# Designing a minibinder against a nucleotidyltransferase

The target is a nucleotidyltransferase, or possibly one domain of it. The site is a mostly helical surface with exposed hydrophobic side chains, bordered by a loop, a strand and acidic residues.

Target sequence: MRASEILAANRQRVLGIVEAHGARNVRVFGSVLRGADKEGSDVDLLVDMPAGTSLFDIAGLQLELQDALGIKVDLCTEGELHLLLKDEILAEARPL

Starting binder, 64 residues: SEEEKEKFRKYILLALSKALGPKEGKKYLEENAPDLDNEELLEKVFEEYPDKFSEKDYKYFINQ

Predicted structure:
């Protein structure tokens, strides 16, 4: 099953997990967004985290999402985006 | 339990990877993580890469 299909089938579960961690504005980008995903592709997600969030908090959310979906998830915030790619990713990302 | 320790290890490694970046972080952790426990690894990384961590990240470590 493709990563895009797994994500679509689990949308509400993902939103619930994200909300439980205090995150919001969950967006998809990368190969899943563009329809270029294959079996084994990562799911690229972008979220907004509350003030005071540590990199350890973000890592915890990422691991929980991976466990729930059974596929690799690359979870990012704006602060983690590479400066050269930040504007492009923010422009392409779309709400889950 | 061994499962809980392994999950915590993966969590520590993932957080450090996010701080160090995908290429440099992967290489650093592959070279250094096998020989160090979590506390040793965190102390080493914080000492060698102080500019990669925020004050909040350090407070999180101290509270472990």
């Amino acid at each position: 099953m493709r990563a895009s299909e797994i994500l679509a089938a689990n949308r509400q579960r993902v939103l619930g997990i994200v909300e439980a961690h205090g995150a919001r504005n969950v967006r998809v980008f990368g190969s899943v967004l563009r329809g270029a995903d294959k079996e084994g592709s990562d799911v690229d997600l972008l979220v907004d985290m509350p003030a005071g969030t540590s990199l350890f908090d973000i890592a915890g959310l990422q691991l929980e999402l991976q466990d729930a979906l059974g596929i690799k998830v690359d979870l990012c915030t704006e602060g983690e985006l590479h400066l050269l790619l930040k504007d492009e990713i923010l422009a392409e990302a779309r709400p889950l | 339990s061994e499962e809980e320790k392994e999950k915590f290890r993966k969590y520590i490694l993932l957080a450090l990877s996010k701080a160090l970046g995908p290429k440099e972080g992967k290489k650093y952790l592959e070279e250094n993580a096998p020989d160090l426990d979590n506390e040793e690894l965190l102390e080493k990384v914080f000492e060698e890469y102080p500019d990669k961590f925020s004050e909040k990240d350090y407070k999180y470590f101290i509270n472990q």

The starting binder surrounds target Phe56 with side chains from helices 1, 3 and 4. Helix 1 also lies against target Ala59, Gln62 and Leu63, while helix 4 meets target Gly52 and Leu55.

All structures and binding effects here come from computer modelling, not measurement. Each trial mutates the parent, the best binder so far, and is compared with it. Residues belong to the binder unless labelled as the target's.

## Trial 1: Lys56His, Tyr60Met

With histidine in place of Lys56 and methionine in place of Tyr60, the binder is predicted to bind more weakly. In the parent, Lys56 touches target Gly52 and Tyr60 rests against target Phe56. The variant cannot be placed reliably, leaving the cause unclear.

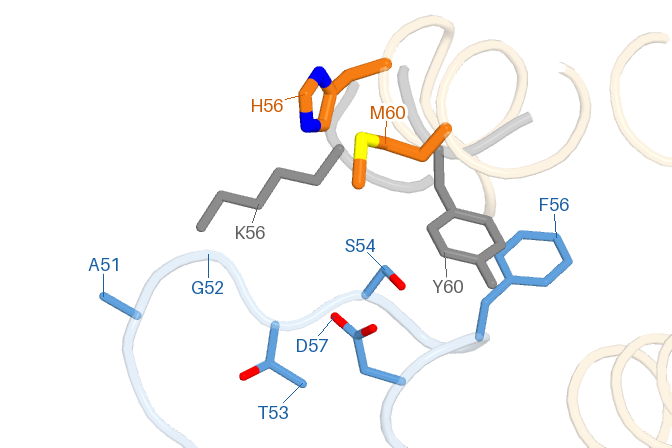
Lys56His and Tyr60Met overlaid on the parent's pose near target Gly52 and Phe56, with old side chains gray, new ones orange and target residues blue. Dashes in these pictures mark polar contacts in a single prediction; a bond that most other predictions lack is treated as absent in the text.

## Trial 2: Lys7Arg, Tyr60Phe

Arginine in place of Lys7 and phenylalanine in place of Tyr60 raise computed binding, and both are carried forward. Lys7 has no steady partner, whereas Arg7 forms a salt bridge with target Asp67. Phe60 keeps a ring against target Phe56 without the hydroxyl. Either mutation could be responsible.

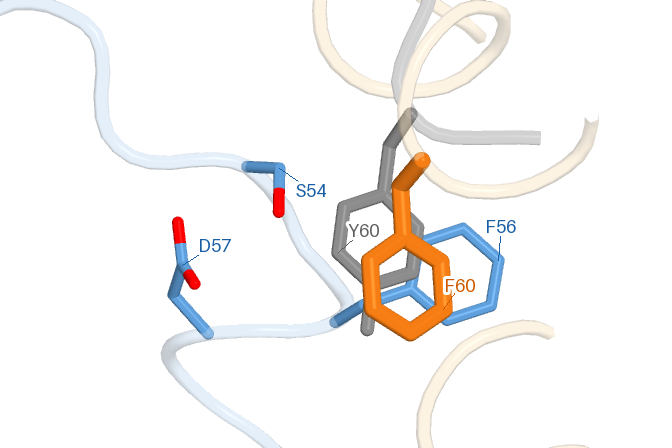
Tyr60Phe beside target Ser54, Phe56 and Asp57.

## Trial 3: Lys10Trp

Tryptophan in place of Lys10 is strongly disfavored by the calculation. Lys10 only grazes target Leu63, and the variant has no dependable binding pose. The bulky indole may not fit at this edge of the interface.

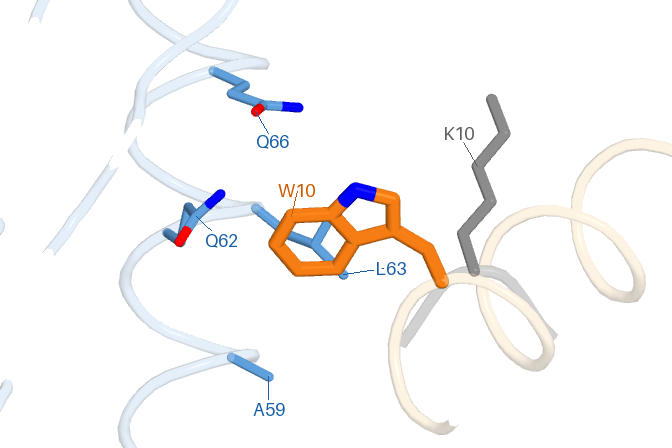
Lys10Trp near target Gln62, Leu63 and Gln66.

## Trial 4: Leu13Lys, Ala15Val, Phe60Trp

The variant with lysine in place of Leu13, valine in place of Ala15 and tryptophan in place of Phe60 underperforms in silico. Position 13 stays off the target, Val15 reaches target Leu55 as well as Phe56, and Trp60 still meets target Phe56. Among other shifts, Phe53 gains contact with that ring while Ile12 loses it, and Asp57 stops packing against target Leu55. The larger side chains may disturb their neighbors' fit.

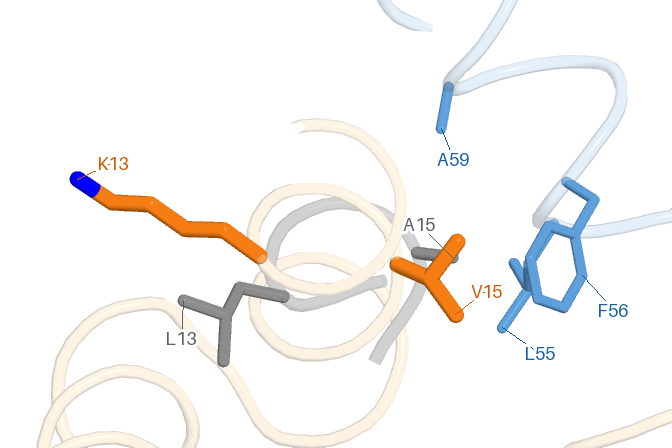
Ala15Val and Leu13Lys with target Leu55, Phe56 and Ala59.

## Trial 5: Asp57Ala

With alanine in place of Asp57, computed binding goes down sharply. The aspartate sits against target Ser54 and Leu55 and hydrogen-bonds to the latter's backbone. Alanine cannot make that bond, and no reliable pose emerges, suggesting that the carboxylate anchors helix 4.

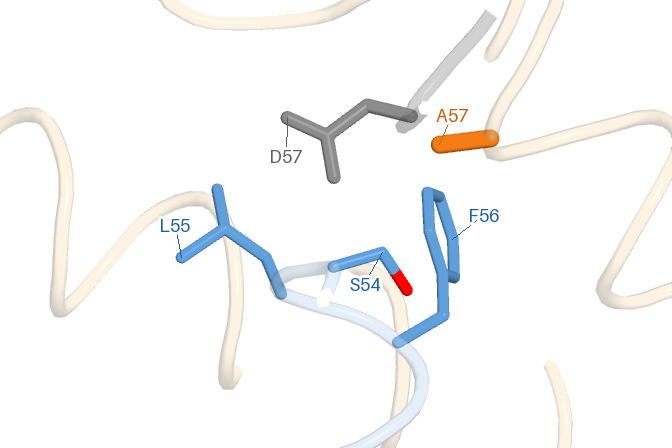
Asp57Ala overlaid on the parent's pose beside target Ser54, Leu55 and Phe56.

## Trial 6: Phe60Val

A binder with valine in place of Phe60 is predicted to bind more weakly. Valine still touches target Phe56, but Leu42 no longer does. The smaller side chain probably encloses the target ring less well.

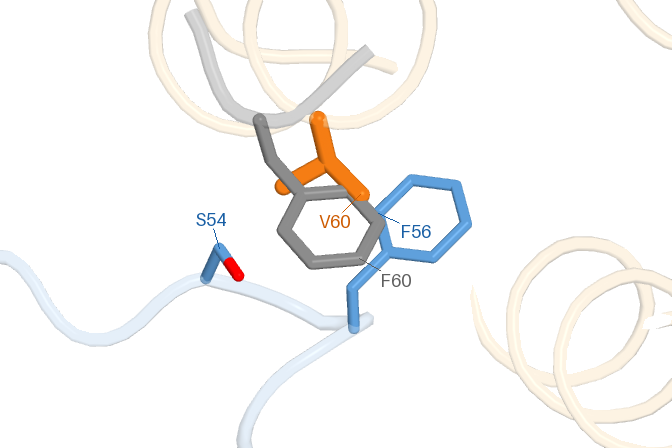
Phe60Val next to target Ser54 and Phe56.

## Trial 7: Glu6Arg, Leu14Ile, Lys18Phe

Arginine in place of Glu6, isoleucine in place of Leu14 and phenylalanine in place of Lys18 together underperform badly in silico, with no trustworthy pose. In the parent, Glu6 is off the interface and Leu14 covers target Ala59, Gln62 and Leu63. Lys18 lies against target Ile58, hydrogen-bonds to target Gln62 and the backbone of target Leu75, and pairs with target Glu80. Phenylalanine cannot supply those polar interactions, a likely cause that this trial does not isolate.

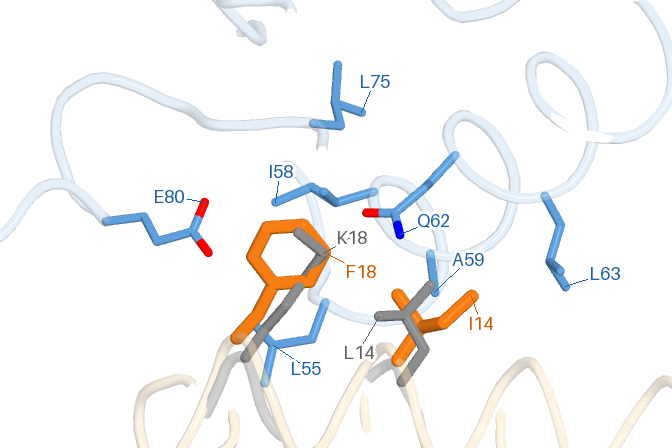
Lys18Phe and Leu14Ile among target Ile58, Gln62, Leu75 and Glu80.

## Trial 8: Tyr11Leu, Leu42Val, Phe60Ile

Leucine in place of Tyr11, valine in place of Leu42 and isoleucine in place of Phe60 leave computed binding about level, so the parent stays. Position 11 loses its hydrogen bond to the backbone of target Phe56, and Val42 falls out of contact. Meanwhile, binder Asp57 gains a bond to that backbone and Lys56 pairs with the target's own Asp57, perhaps offsetting the losses.

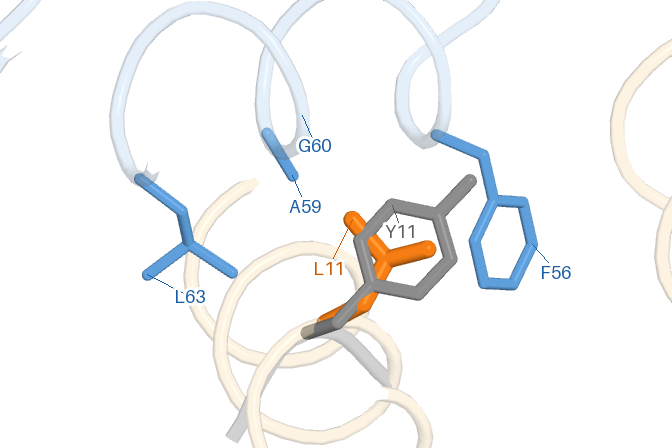
Tyr11Leu with target Phe56, Ala59, Gly60 and Leu63.

## Trial 9: Lys56Ala

With alanine in place of Lys56, the binder is predicted to bind much more tightly and becomes the parent. Both side chains touch target Gly52 and Ser54, so the contacts do not explain the gain. A methyl group may fit against this loop without the cost of confining a long, charged chain.

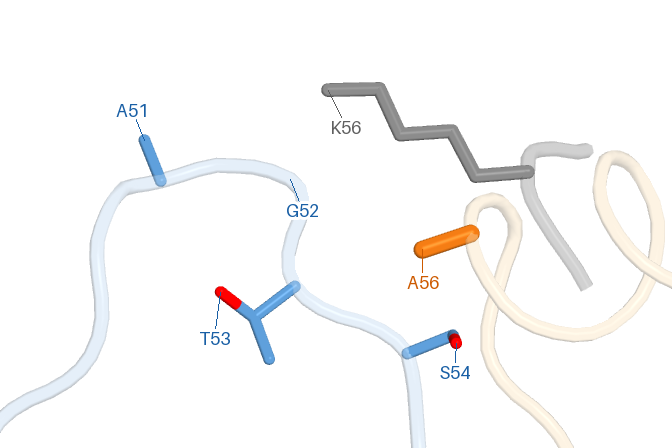
Lys56Ala beside target Gly52, Thr53 and Ser54.

## Trial 10: Tyr11Ile, Pro22Lys, Glu39Lys

Isoleucine in place of Tyr11, with lysine in place of both Pro22 and Glu39, is favored by the calculation, and all three are kept. Ile11 retains contact with target Phe56 and Gly60 but not Ala59, and Ala15 now reaches target Leu55. Neither lysine has a steady target partner. Closer packing or added positive charge facing an acidic target could each contribute.

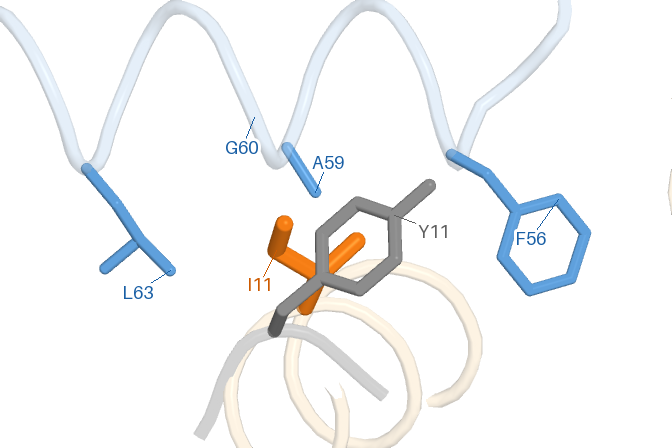
Tyr11Ile near target Phe56, Ala59 and Gly60.

## Trial 11: Leu14Ile, Tyr28Phe, Leu42Ile

Isoleucine in place of both Leu14 and Leu42, plus phenylalanine in place of Tyr28, makes little difference in silico. Ile14 keeps target Ala59 and Leu63 but loses Gln62, Ile42 still meets target Phe56, and position 28 remains off the interface. These conservative mutations are not kept.

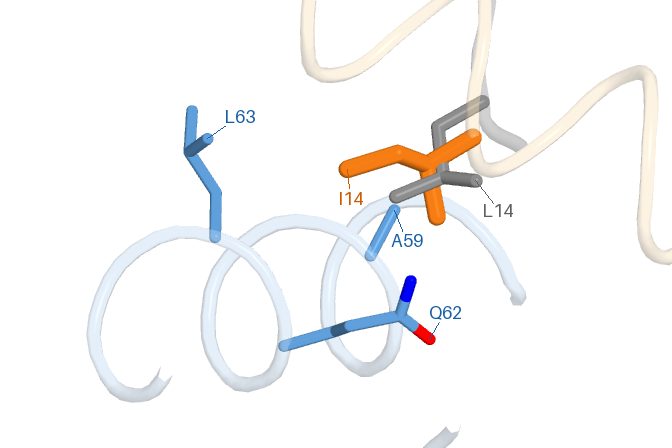
Leu14Ile beside target Ala59, Gln62 and Leu63.

## Trial 12: Leu14Phe, Ala15Met

Phenylalanine in place of Leu14 and methionine in place of Ala15 send computed binding far down. Phe14 trades target Leu63 for Ile58, which binder Lys18 stops touching. Met15 keeps target Leu55 and Phe56, while Phe8 replaces Ile12 against that ring. The added bulk plausibly shifts helix 1 from its seat.

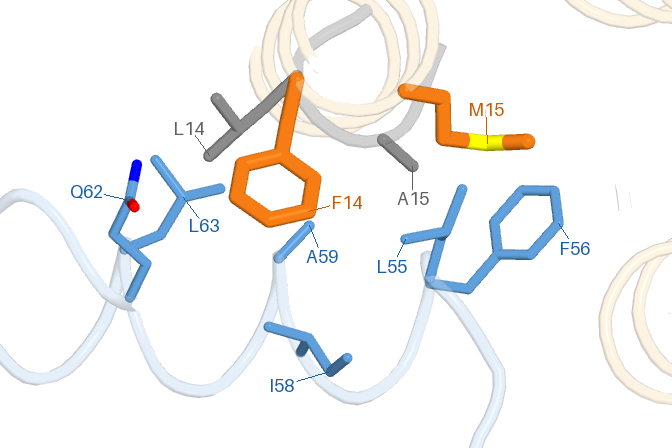
Leu14Phe and Ala15Met with target Leu55, Phe56, Ile58 and Leu63.

## Trial 13: Glu6Ala, Leu14Ile

The variant with alanine in place of Glu6 and isoleucine in place of Leu14 roughly ties the parent in silico. Position 6 has no steady contact either way. Ile14 again loses target Gln62, while Lys10 gains target Leu63, possibly compensating.

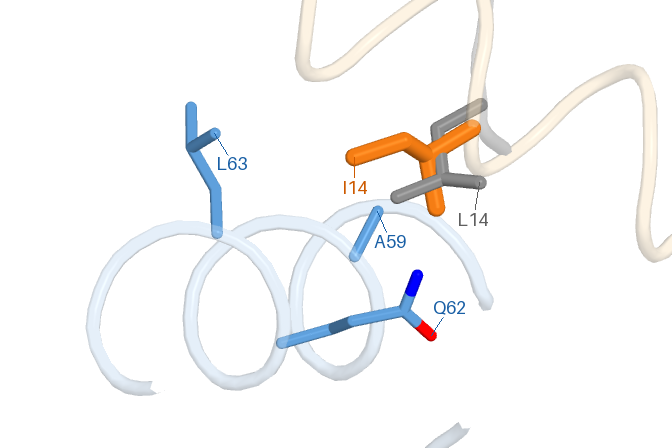
Leu14Ile near target Ala59, Gln62 and Leu63.

## Trial 14: Lys52Asn

Asparagine in place of Lys52 leaves predicted binding essentially unchanged. This loop lysine only brushes target Leu55, so losing the contact appears to cost little.

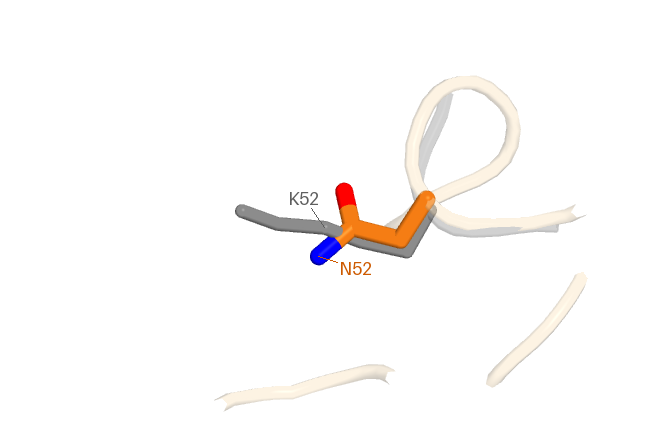
Lys52Asn, with no target residue close enough to show.

## Trial 15: Leu14Ile, Gly25Ala, Lys52Asn

Isoleucine in place of Leu14, alanine in place of Gly25 and asparagine in place of Lys52 are together neutral in the calculation. Ile14 behaves as before, Ala25 in helix 2 has no target partner, and Asn52 only skims target Leu55.

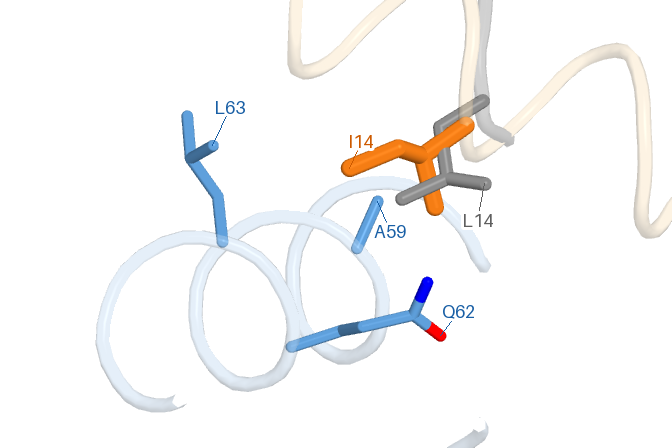
Leu14Ile with target Ala59, Gln62 and Leu63.

## Trial 16: Ile11Gln, Ala56His, Asp57Tyr

With glutamine in place of Ile11, histidine in place of Ala56 and tyrosine in place of Asp57, the binder is predicted to bind far more weakly. Gln11 gains a hydrogen bond to the backbone of target Phe56, but positions 56 and 57 lose their hold. Leu42 and Phe46 also leave target Phe56, and Lys18 loses its salt bridge. Removing Asp57 is a likely contributor, given trial 5.

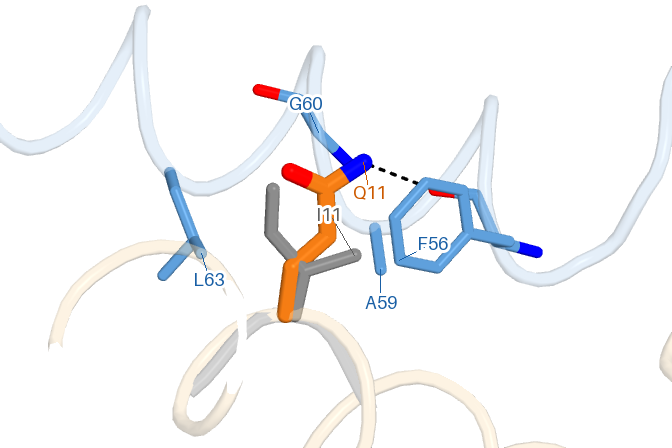
Ile11Gln beside target Phe56, Ala59, Gly60 and Leu63.

## Trial 17: Leu14Ile, Phe60Tyr

Isoleucine in place of Leu14 and tyrosine in place of Phe60 hardly move computed binding. Ile14 keeps target Ala59 and Leu63, and either ring at position 60 rests against target Phe56, so the hydroxyl seems unimportant here.

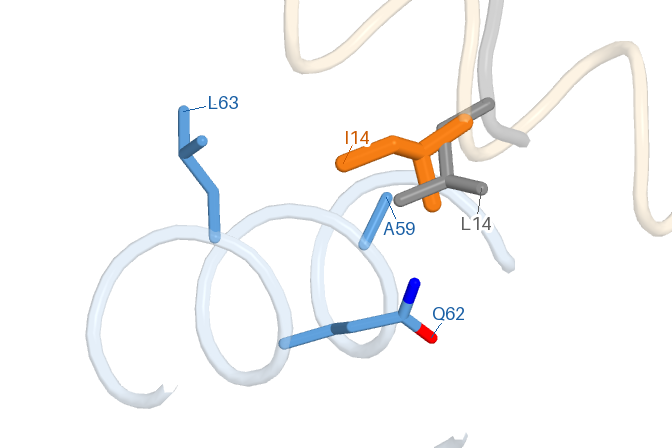
Leu14Ile next to target Ala59, Gln62 and Leu63.

## Trial 18: Arg7Pro, Leu14Ile

A binder with proline in place of Arg7 and isoleucine in place of Leu14 performs much like the parent in silico. The salt bridge to target Asp67 disappears, and Pro7 merely grazes target Leu63. The bridge therefore looks dispensable in this background.

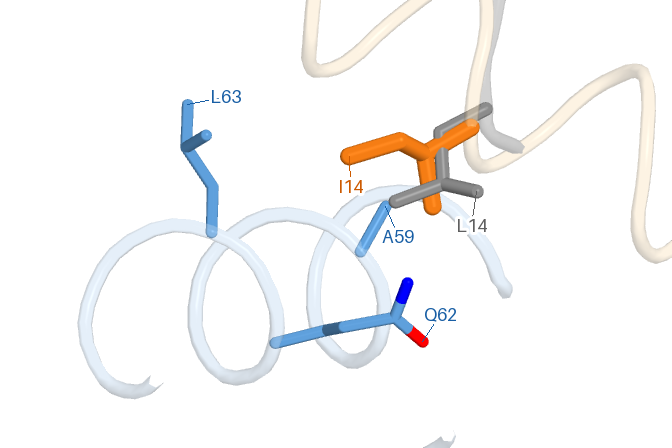
Leu14Ile alongside target Ala59, Gln62 and Leu63.

## Trial 19: Pro34Ala

With alanine in place of Pro34, computed binding holds steady and the parent is retained. Neither residue at this helix 2 position has a lasting target contact.

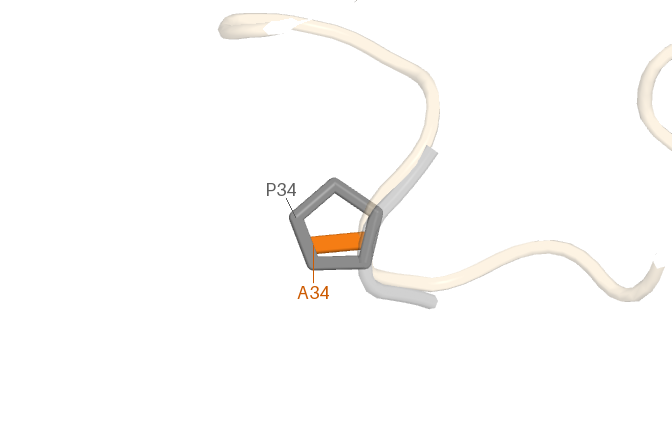
Pro34Ala, with no target residue near enough to draw.

## The resulting binder

The best design is the one from trial 10, carrying Lys7Arg, Tyr11Ile, Pro22Lys, Glu39Lys, Lys56Ala and Tyr60Phe. It is predicted to bind far more tightly than the start, with a confidently modelled interface.

Final sequence: SEEEKERFRKIILLALSKALGKKEGKKYLEENAPDLDNKELLEKVFEEYPDKFSEADYKFFINQ

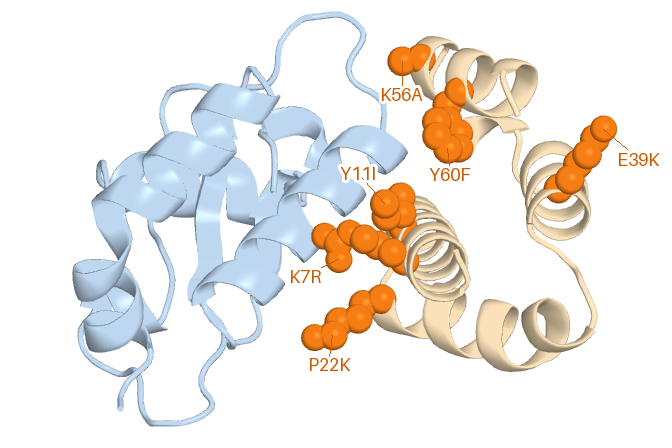
The final complex, with the target pale blue, the binder pale orange and side chains that differ from the start as orange spheres.

## What this target wants

The predictions favor a hydrophobic pocket around target Phe56, built from Ile11, Ile12, Ala15, Leu42, Phe46 and Phe60. Phenylalanine or tyrosine suits position 60, and leucine or isoleucine at position 14 covers target Ala59 and Leu63.

They also favor polar anchors on either side: Asp57 bonding to the backbone of target Leu55 and, less certainly, Lys18 reaching target Gln62, Leu75 and Glu80. A small alanine at position 56, against the target loop, gives the clearest single computed gain.

The calculation disfavors removing the Asp57 carboxylate, shrinking position 60 to valine and putting tryptophan at position 10. Bulkier residues at positions 14, 15, 18 and 56 also look best avoided, though these appear only in combined mutations.